# Fitting a two-helix minibinder to a phosphoribulokinase/uridine kinase domain

How does a small helical protein grip a surface where greasy side chains lie beside polar loops? It has to cover the nonpolar groups closely without stranding any polar group that would rather stay in water. That was the problem posed by this site on a phosphoribulokinase/uridine kinase domain-containing protein from Phycisphaerae.

Target sequence: MPTPLVIGITGPVGVGKSTLARELSPCVLSTDNYLPDYADVPESERDDPRHADFTTLLQNIADLRAGNPTEAPIWSFHTHRRESITRLHPHPTIVIEGIHALHQTLRTIIDIRVFVEAPACIRWDRWAHLERTGVRGWGVEKAKVFFNNVAEPTFQRWENEYRTAAHVIVRND

Starting binder, 65 residues: NDDEEIEKEIKSLEKIIKRLDKRIEELEEELKKSGGDEEIKAEIKSAKKLRRFVKRLKKEAKKQL

The predicted pose of the binder on its target:
């Protein structure tokens, strides 16, 4: 039995990571599901990787690589906290996607490292659409404040490291 | 990235493409033996999608040389 291929897809919010990941495999781990409960952290730190539950993420990946099912968290964009679990099943291709998918904690287990980029205006339009259609639960105005004041500045601090770690940079505009 | 690092990355992607080629061949043989198993068909389709994606990544990396 061949060792699973692990793909890491990073990029700033709204760049289309989740859609790309789902096209590549049914076995997708989103770093969004490992975010802290927002009530437990200051607003400015909510995207900071120091608060991400990489321990659980690594355990989930290790289970899948060993050919075993795993129980992964589901974090809600409506309540901004961990609300449930889901069962993930092994697959020959595992995709890790998210703003911190290429964080150094994860990097050594990733066979293909991808950085996806798109202009901020396009990425904001995509997030705003999710808020307007009720897929996410903040509404456009609150989400815009978070996008400008937290999401973009936080990712910007990590962007150069993740670009340098990537095998390939891909545009999705 | 300098040219040497880009070339290493291209080589890594080529190895992955070869791994996917082999997996697709094995799945196609398994499909024949099974008489058209729908789960195997889906696995072939997924593996071919991934191969196209990795080939696209290789093409993008080559543009950087």
């Amino acid at each position: 039995m061949p060792t699973p291929l692990v793909i890491g897809i990073t990029g700033p919010v709204g760049v289309g990571k989740s859609t790309l990941a789902r096209e590549l495999s049914p076995c997708v781990l989103s770093t969004d599901n490992y975010l802290p409960d927002y009530a437990d952290v200051p607003e400015s730190e909510r995207d900071d990787p120091r608060h991400a539950d990489f321990t659980t993420l690594l355990q989930n990946i290790a289970d899948l690589r060993a050919g075993n099912p795993t129980e992964a968290p589901i974090w809600s964009f409506h309540t901004h906290r961990r609300e449930s679990i889901t069962r993930l099943h092994p697959h020959p291709t595992i995709v890790i996607e998210g703003i911190h998918a290429l964080h150094q904690t994860l990097r050594t287990i990733i066979d293909i490292r991808v950085f996806v980029e798109a202009p901020a205006c396009i990425r904001w339009d995509r997030w705003a659409h999710l808020e307007r259609t009720g897929v996410r639960g903040w509404g456009v105005e609150k989400a815009k404040v978070f996008f400008n004041n937290v999401a973009e500045p936080t990712f910007q601090r990590w962007e150069n490291e993740y670009r340098t770690a990537a095998h390939v940079i891909v545009r999705n505009d | 990235n300098d040219d040497e690092e880009i070339e290493k990355e291209i080589k890594s992607l080529e190895k992955i493409i070869k791994r996917l080629d082999k997996r697709i061949e094995e799945l196609e043989e398994e499909l024949k033996k099974s008489g058209g198993d729908e789960e195997i068909k889906a696995e072939i389709k997924s593996a071919k999608k991934l191969r196209r994606f990795v080939k696209r990544l290789k093409k993008e990396a080559k543009k950087q040389l």

The target's strands presented Leu5, Ile7, Ile112, Val114 and Val168, with helical Leu20 and Leu24 alongside and loops carrying His91, Asp111 and His167. The binder's first helix laid Leu13 and Ile16 across this surface, and its second contributed Leu50, Phe53, Val54 and Leu57.

Every structure and outcome here was computed, and no affinity was measured. Each mutant was made from the best design so far, the baseline, and compared with it. All mutations were in the binder.

## 1. Leu50Tyr

In the presence of Leu50Tyr, predicted binding appeared diminished. Leucine had rested against the target's Leu5 and Thr93, but the tyrosine mutant could not be placed reliably. A rigid ring tipped with a hydroxyl may have been too much for that space. Leucine stayed.

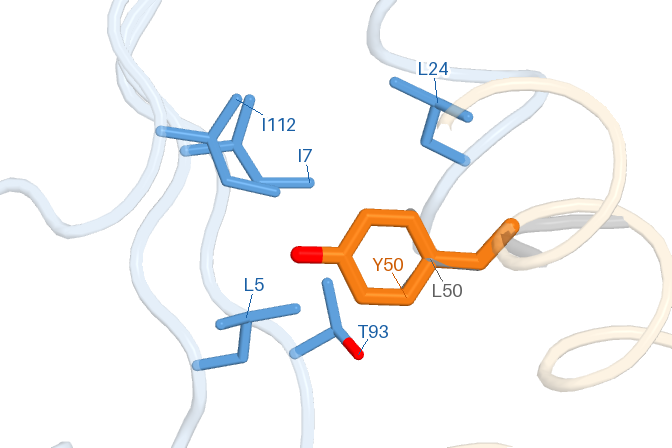
Leu50Tyr laid onto the earlier pose near target Leu5, Leu24 and Thr93, with the old side chain gray, the new one orange and target residues blue. These views use one predicted model apiece and draw its polar contacts as dashes; the text follows the consensus of the predictions, so the two can differ.

## 2. Leu50Ile

For this binder, Leu50Ile was predicted to help binding greatly. Isoleucine kept the contact with target Thr93 and traded Leu5 for Leu24. The binder's Lys49 also reached Leu24, while its Phe53 left Leu20. Isoleucine is the same size as leucine but branches nearer the backbone, so the gain probably came from shape. This mutant became the baseline.

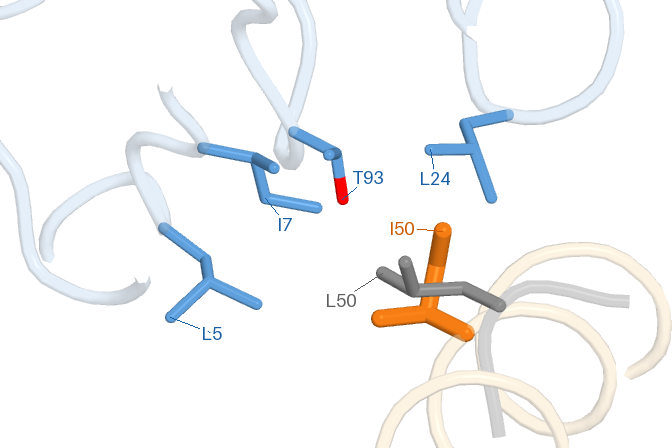
Leu50Ile with target Leu5, Ile7, Leu24 and Thr93.

## 3. Glu25Ala

The Glu25Ala mutant was expected to keep the baseline's affinity. Neither side chain engaged the target consistently, and the return of binder Phe53 to target Leu20 brought no evident benefit. The mutation was not kept.

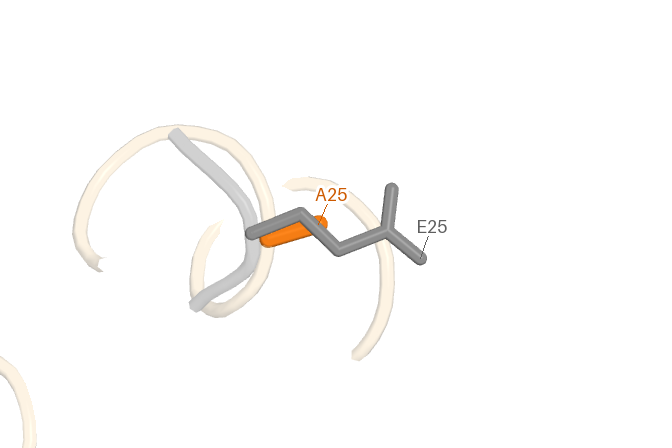
Glu25Ala, with no target residue close enough to draw.

## 4. Leu13Ser

With Leu13Ser present, modelled binding appeared sharply diminished. Leucine had leaned on the target's Ile112, and the serine mutant found no dependable binding mode. Small, polar serine presumably could not cover that greasy surface, and it may also have weakened the binder's helix. Leucine was retained.

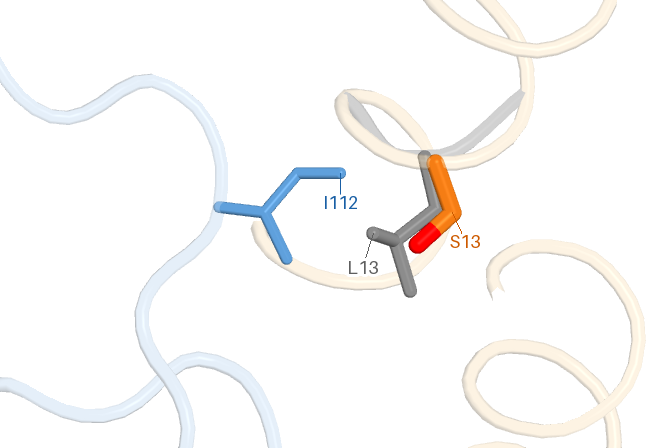
Leu13Ser laid onto the earlier pose beside target Ile112.

## 5. Ser12Thr

Ser12Thr helped this binder's predicted binding. Serine had only grazed the target's His167, whereas threonine settled against it, and binder Phe53 regained target Leu20. Threonine keeps the hydroxyl and adds a methyl group, which likely closed a small gap beside the histidine. It joined the baseline.

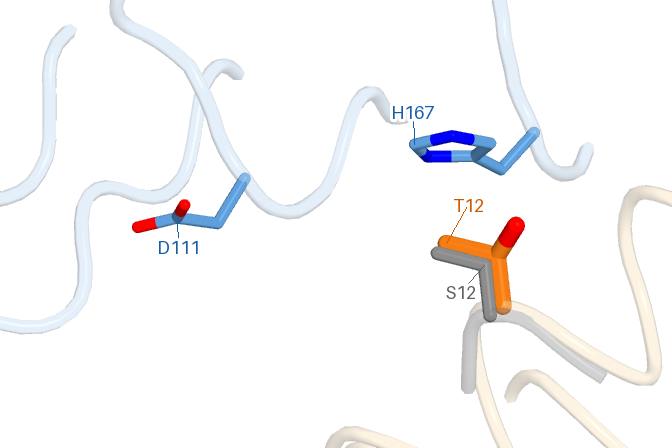
Ser12Thr with target Asp111 and His167.

## 6. Ile16Arg

The Ile16Arg mutant was predicted to lose affinity. Arginine touched the same target residues as isoleucine, Leu5, Asp111 and Ile112, and added a salt bridge to Asp111. Binder Glu43 also met target Pro92. However, binder Arg19 lost its hydrogen bond to the target's Thr3 backbone, and binder Lys49 left Leu24. The salt bridge perhaps failed to repay the cost of bringing a charge into greasy surroundings. Isoleucine stayed.

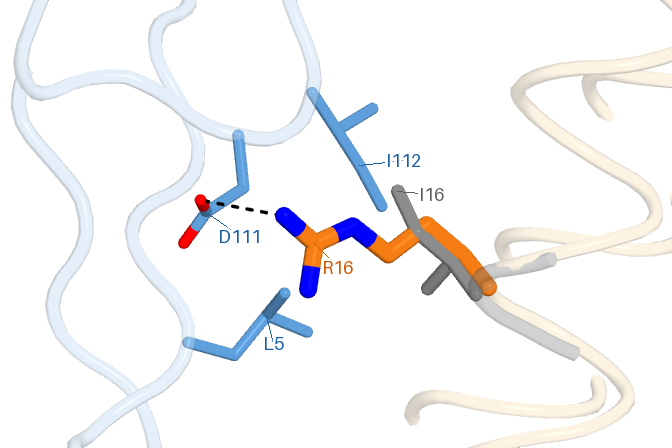
Ile16Arg with target Leu5, Asp111 and Ile112.

## 7. Ala61Met

In the presence of Ala61Met, computed binding appeared much weaker. Alanine had just brushed target Val168, while methionine pressed against both Val168 and His167. Binder Glu9 gained a salt bridge to Arg113 and a hydrogen bond to His167, but binder Ile16 and Lys49 lost touch with Asp111 and Leu24, respectively. The longer side chain may have nudged the whole binder out of its seat. It was discarded.

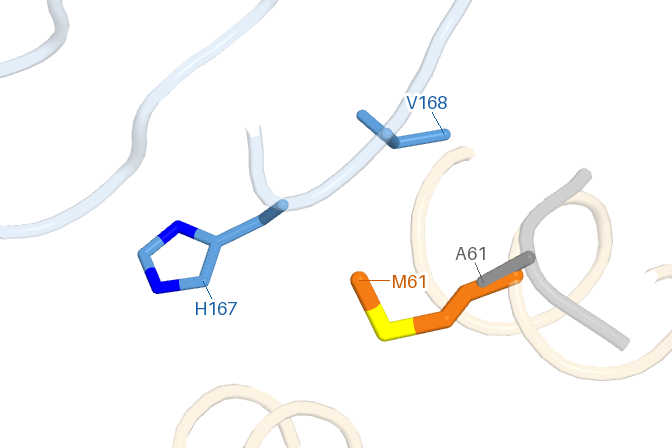
Ala61Met with target His167 and Val168.

## 8. Leu13Arg

For this binder, Leu13Arg was predicted to hinder binding severely. Leucine made only light contact with target Ile112 in this baseline, yet arginine left the complex without a trustworthy pose. A small polar residue and a long charged one had now fared alike, suggesting that the position needed a nonpolar side chain. Leucine remained.

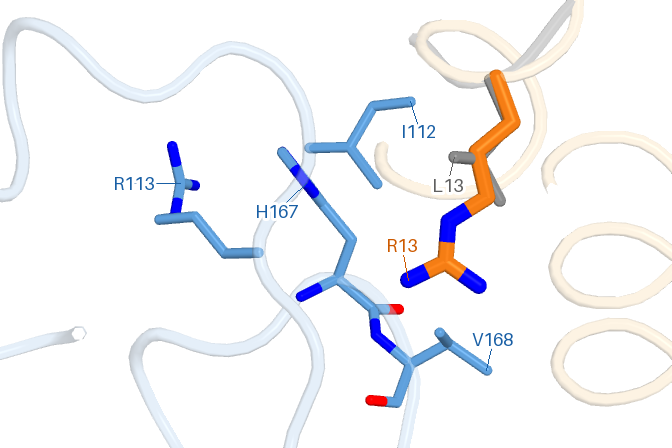
Leu13Arg laid onto the earlier pose near target Ile112, Arg113, His167 and Val168.

## 9. Arg23Tyr and Ser46His

The mutant carrying Arg23Tyr and Ser46His was expected to gain a great deal of affinity. Arginine had touched target Pro2, whereas tyrosine lay against Met1 and hydrogen-bonded to its backbone. Serine had scarcely reached target His91, whereas histidine nestled against it and hydrogen-bonded to Thr93, which binder Ile50 no longer touched.

Both new side chains pair a flat ring with a polar group, a plausible match for this partly polar rim. Neither was tried alone, so the credit could not be divided. Both entered the baseline.

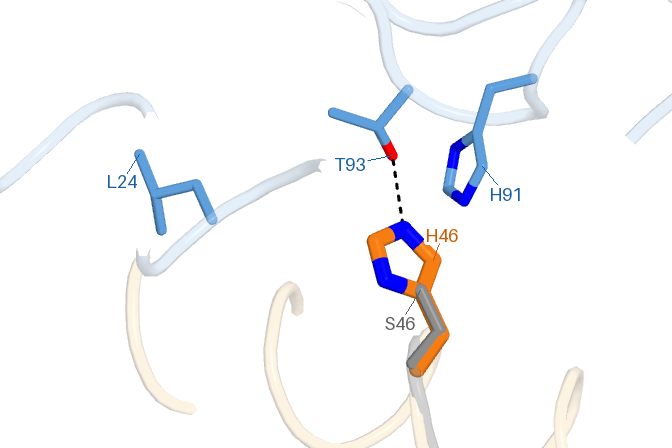
Ser46His with target Leu24, His91 and Thr93.

## 10. Leu57Phe and Gln64Glu

With Leu57Phe and Gln64Glu together, predicted binding appeared greatly diminished. Phenylalanine kept leucine's contacts with target Val114 and Val168 and added Ile112 and Val170. Glutamate lost glutamine's faint contact with target Ile169. Binder Lys49 also left Leu24, and binder Phe53 left Ile7. The ring may have crowded the interface, or the new charge may have been unwelcome, but the pair could not distinguish these explanations. Neither was kept.

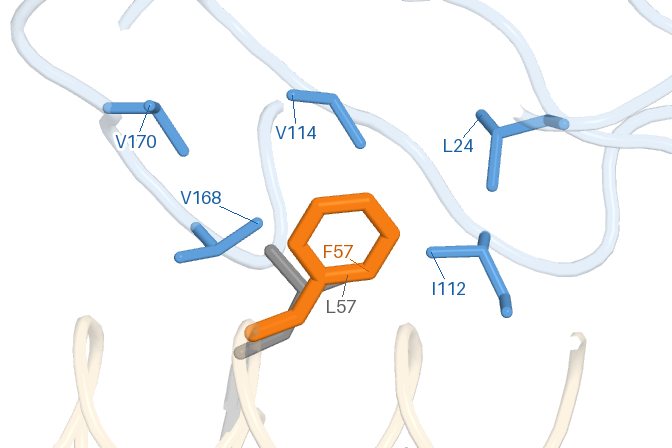
Leu57Phe with target Ile112, Val114, Val168 and Val170.

## 11. Glu9Asn

For this binder, Glu9Asn helped binding in the prediction. Glutamate had rested on the target's His167, and asparagine preserved that contact while adding a hydrogen bond to the histidine's backbone. Its short, neutral amide can both donate and accept hydrogen bonds, which probably suited the exposed loop. This mutant became the baseline.

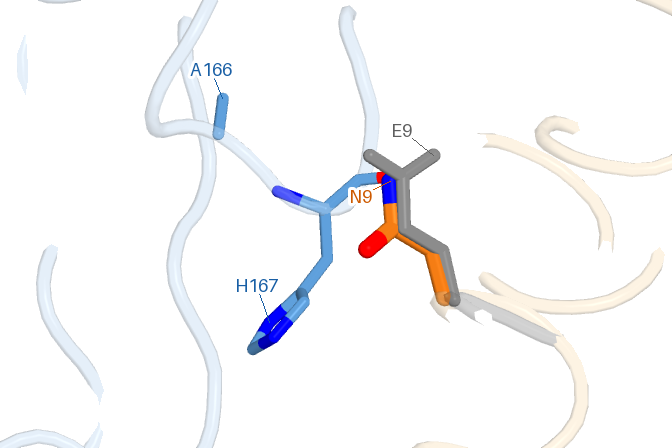
Glu9Asn with target Ala166 and His167.

## 12. Asn1Lys

The Asn1Lys mutant was predicted to match the baseline's affinity. Asparagine had no lasting hold on the target, while lysine formed hydrogen bonds to the backbone of target Arg163 and Ala166. Bonds from a flexible, water-exposed chain end are often worth little, which may explain the result. The mutation was set aside.

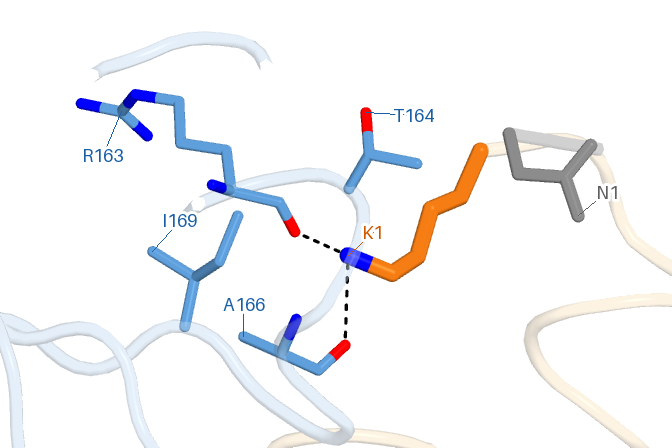
Asn1Lys with target Arg163, Thr164, Ala166 and Ile169.

## 13. Glu43Pro and Leu57Ile

In the presence of Glu43Pro and Leu57Ile, modelled binding appeared unaffected. Proline gave up glutamate's marginal contact with target Pro92, and isoleucine held target Val168 but lost Val114. Those contacts may have been dispensable, although opposing effects of the two mutations could also have cancelled. The baseline stood.

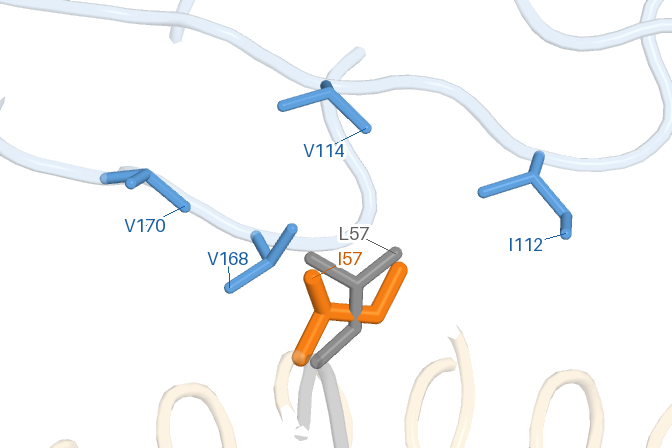
Leu57Ile with target Ile112, Val114, Val168 and Val170.

## 14. Asn9Tyr

Asn9Tyr was predicted to hinder this binder badly. Tyrosine touched target Ala166 and His167, but its hydrogen bond went to the backbone of Thr164 instead of His167, and binder Thr12 lost its contact with His167. The ring seemed too long to reproduce asparagine's close fit, in keeping with the longer glutamate also doing less well. Asparagine stayed.

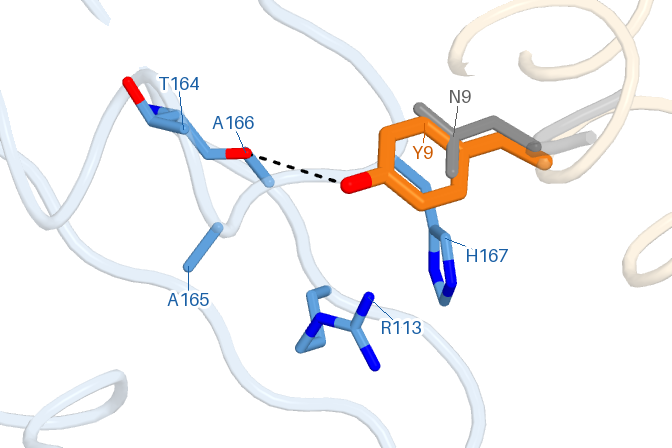
Asn9Tyr with target Thr164, Ala166 and His167.

## 15. Glu60Gln

The Glu60Gln mutant was expected to retain about the same affinity. Both side chains lay against target Val168, and glutamine added a hydrogen bond to the backbone of Ile169. That bond may simply have replaced one to water. Glutamate was kept.

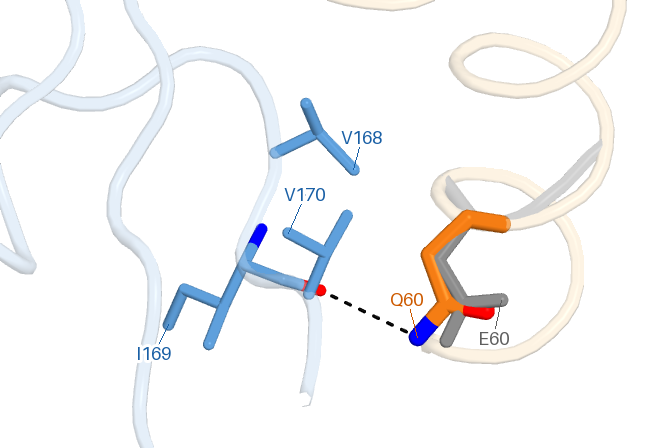
Glu60Gln with target Val168, Ile169 and Val170.

## 16. Lys22Arg

With Lys22Arg present, computed binding appeared unchanged. The mutation swapped one positive side chain for another, and neither made persistent contact with the target. It was not carried forward.

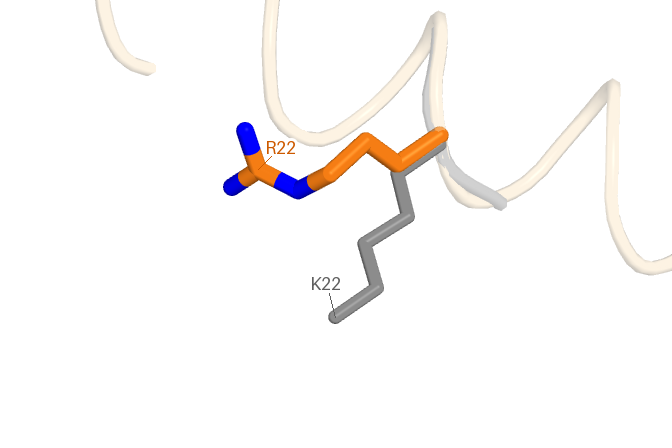
Lys22Arg, with no target residue within drawing range.

## 17. Glu25Ala

On the newer baseline, Glu25Ala was again predicted to be neutral for binding. Position 25 still stayed clear of the target, and a new contact between binder Glu60 and target Val170 made no apparent difference. Glutamate remained.

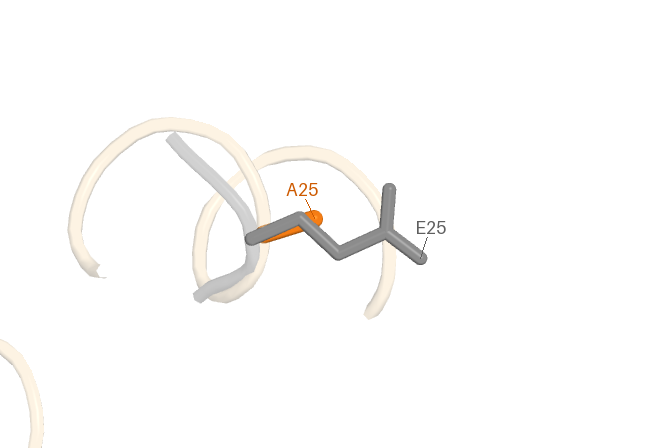
Glu25Ala, with no target residue near enough to show.

## What the predictions favored

The best design was mutant 11, which carried Glu9Asn, Ser12Thr, Arg23Tyr, Ser46His and Leu50Ile. Its interface was modelled with confidence, and its predicted binding was far better than the starting binder's.

Final sequence: NDDEEIEKNIKTLEKIIKRLDKYIEELEEELKKSGGDEEIKAEIKHAKKIRRFVKRLKKEAKKQL

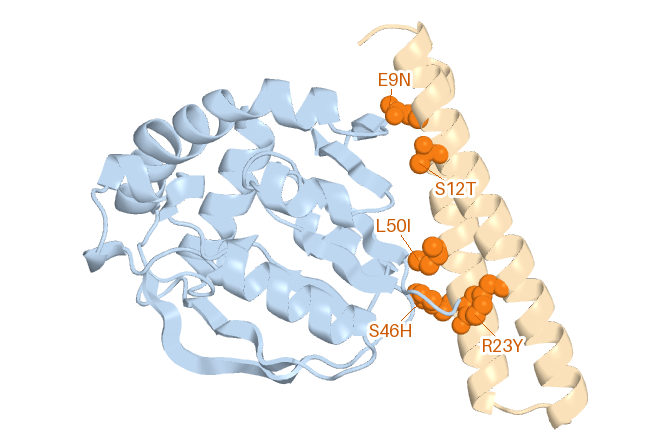
The final complex, with the target pale blue, the binder pale orange and side chains that differ from the start as orange spheres.

At the center, the predictions favored nonpolar side chains of the right shape: binder Leu13 against target Ile112, Ile16 over Leu5 and Ile112, and Ile50 against Leu24 and Thr93. Binder Phe53, Val54 and Leu57 extended this cover over target Ile7, Val114 and Val168, though Phe53 and Val54 were never varied.

At the rim, they favored compact polar residues, binder Asn9 and Thr12, beside target His167. They also favored the pair of hydrogen-bonding rings, binder Tyr23 at target Met1 and binder His46 at His91 and Thr93. The changes tried at binder positions 1, 22, 25 and 60 mattered little.

The predictions argued against polar or charged replacements at binder position 13, arginine at 16, bulky side chains at 9, 50 and 61, and the combination of Phe57 with Glu64. Extra contacts alone were a poor guide, and the modelled target favored side chains that fitted the space available over those that simply reached farther.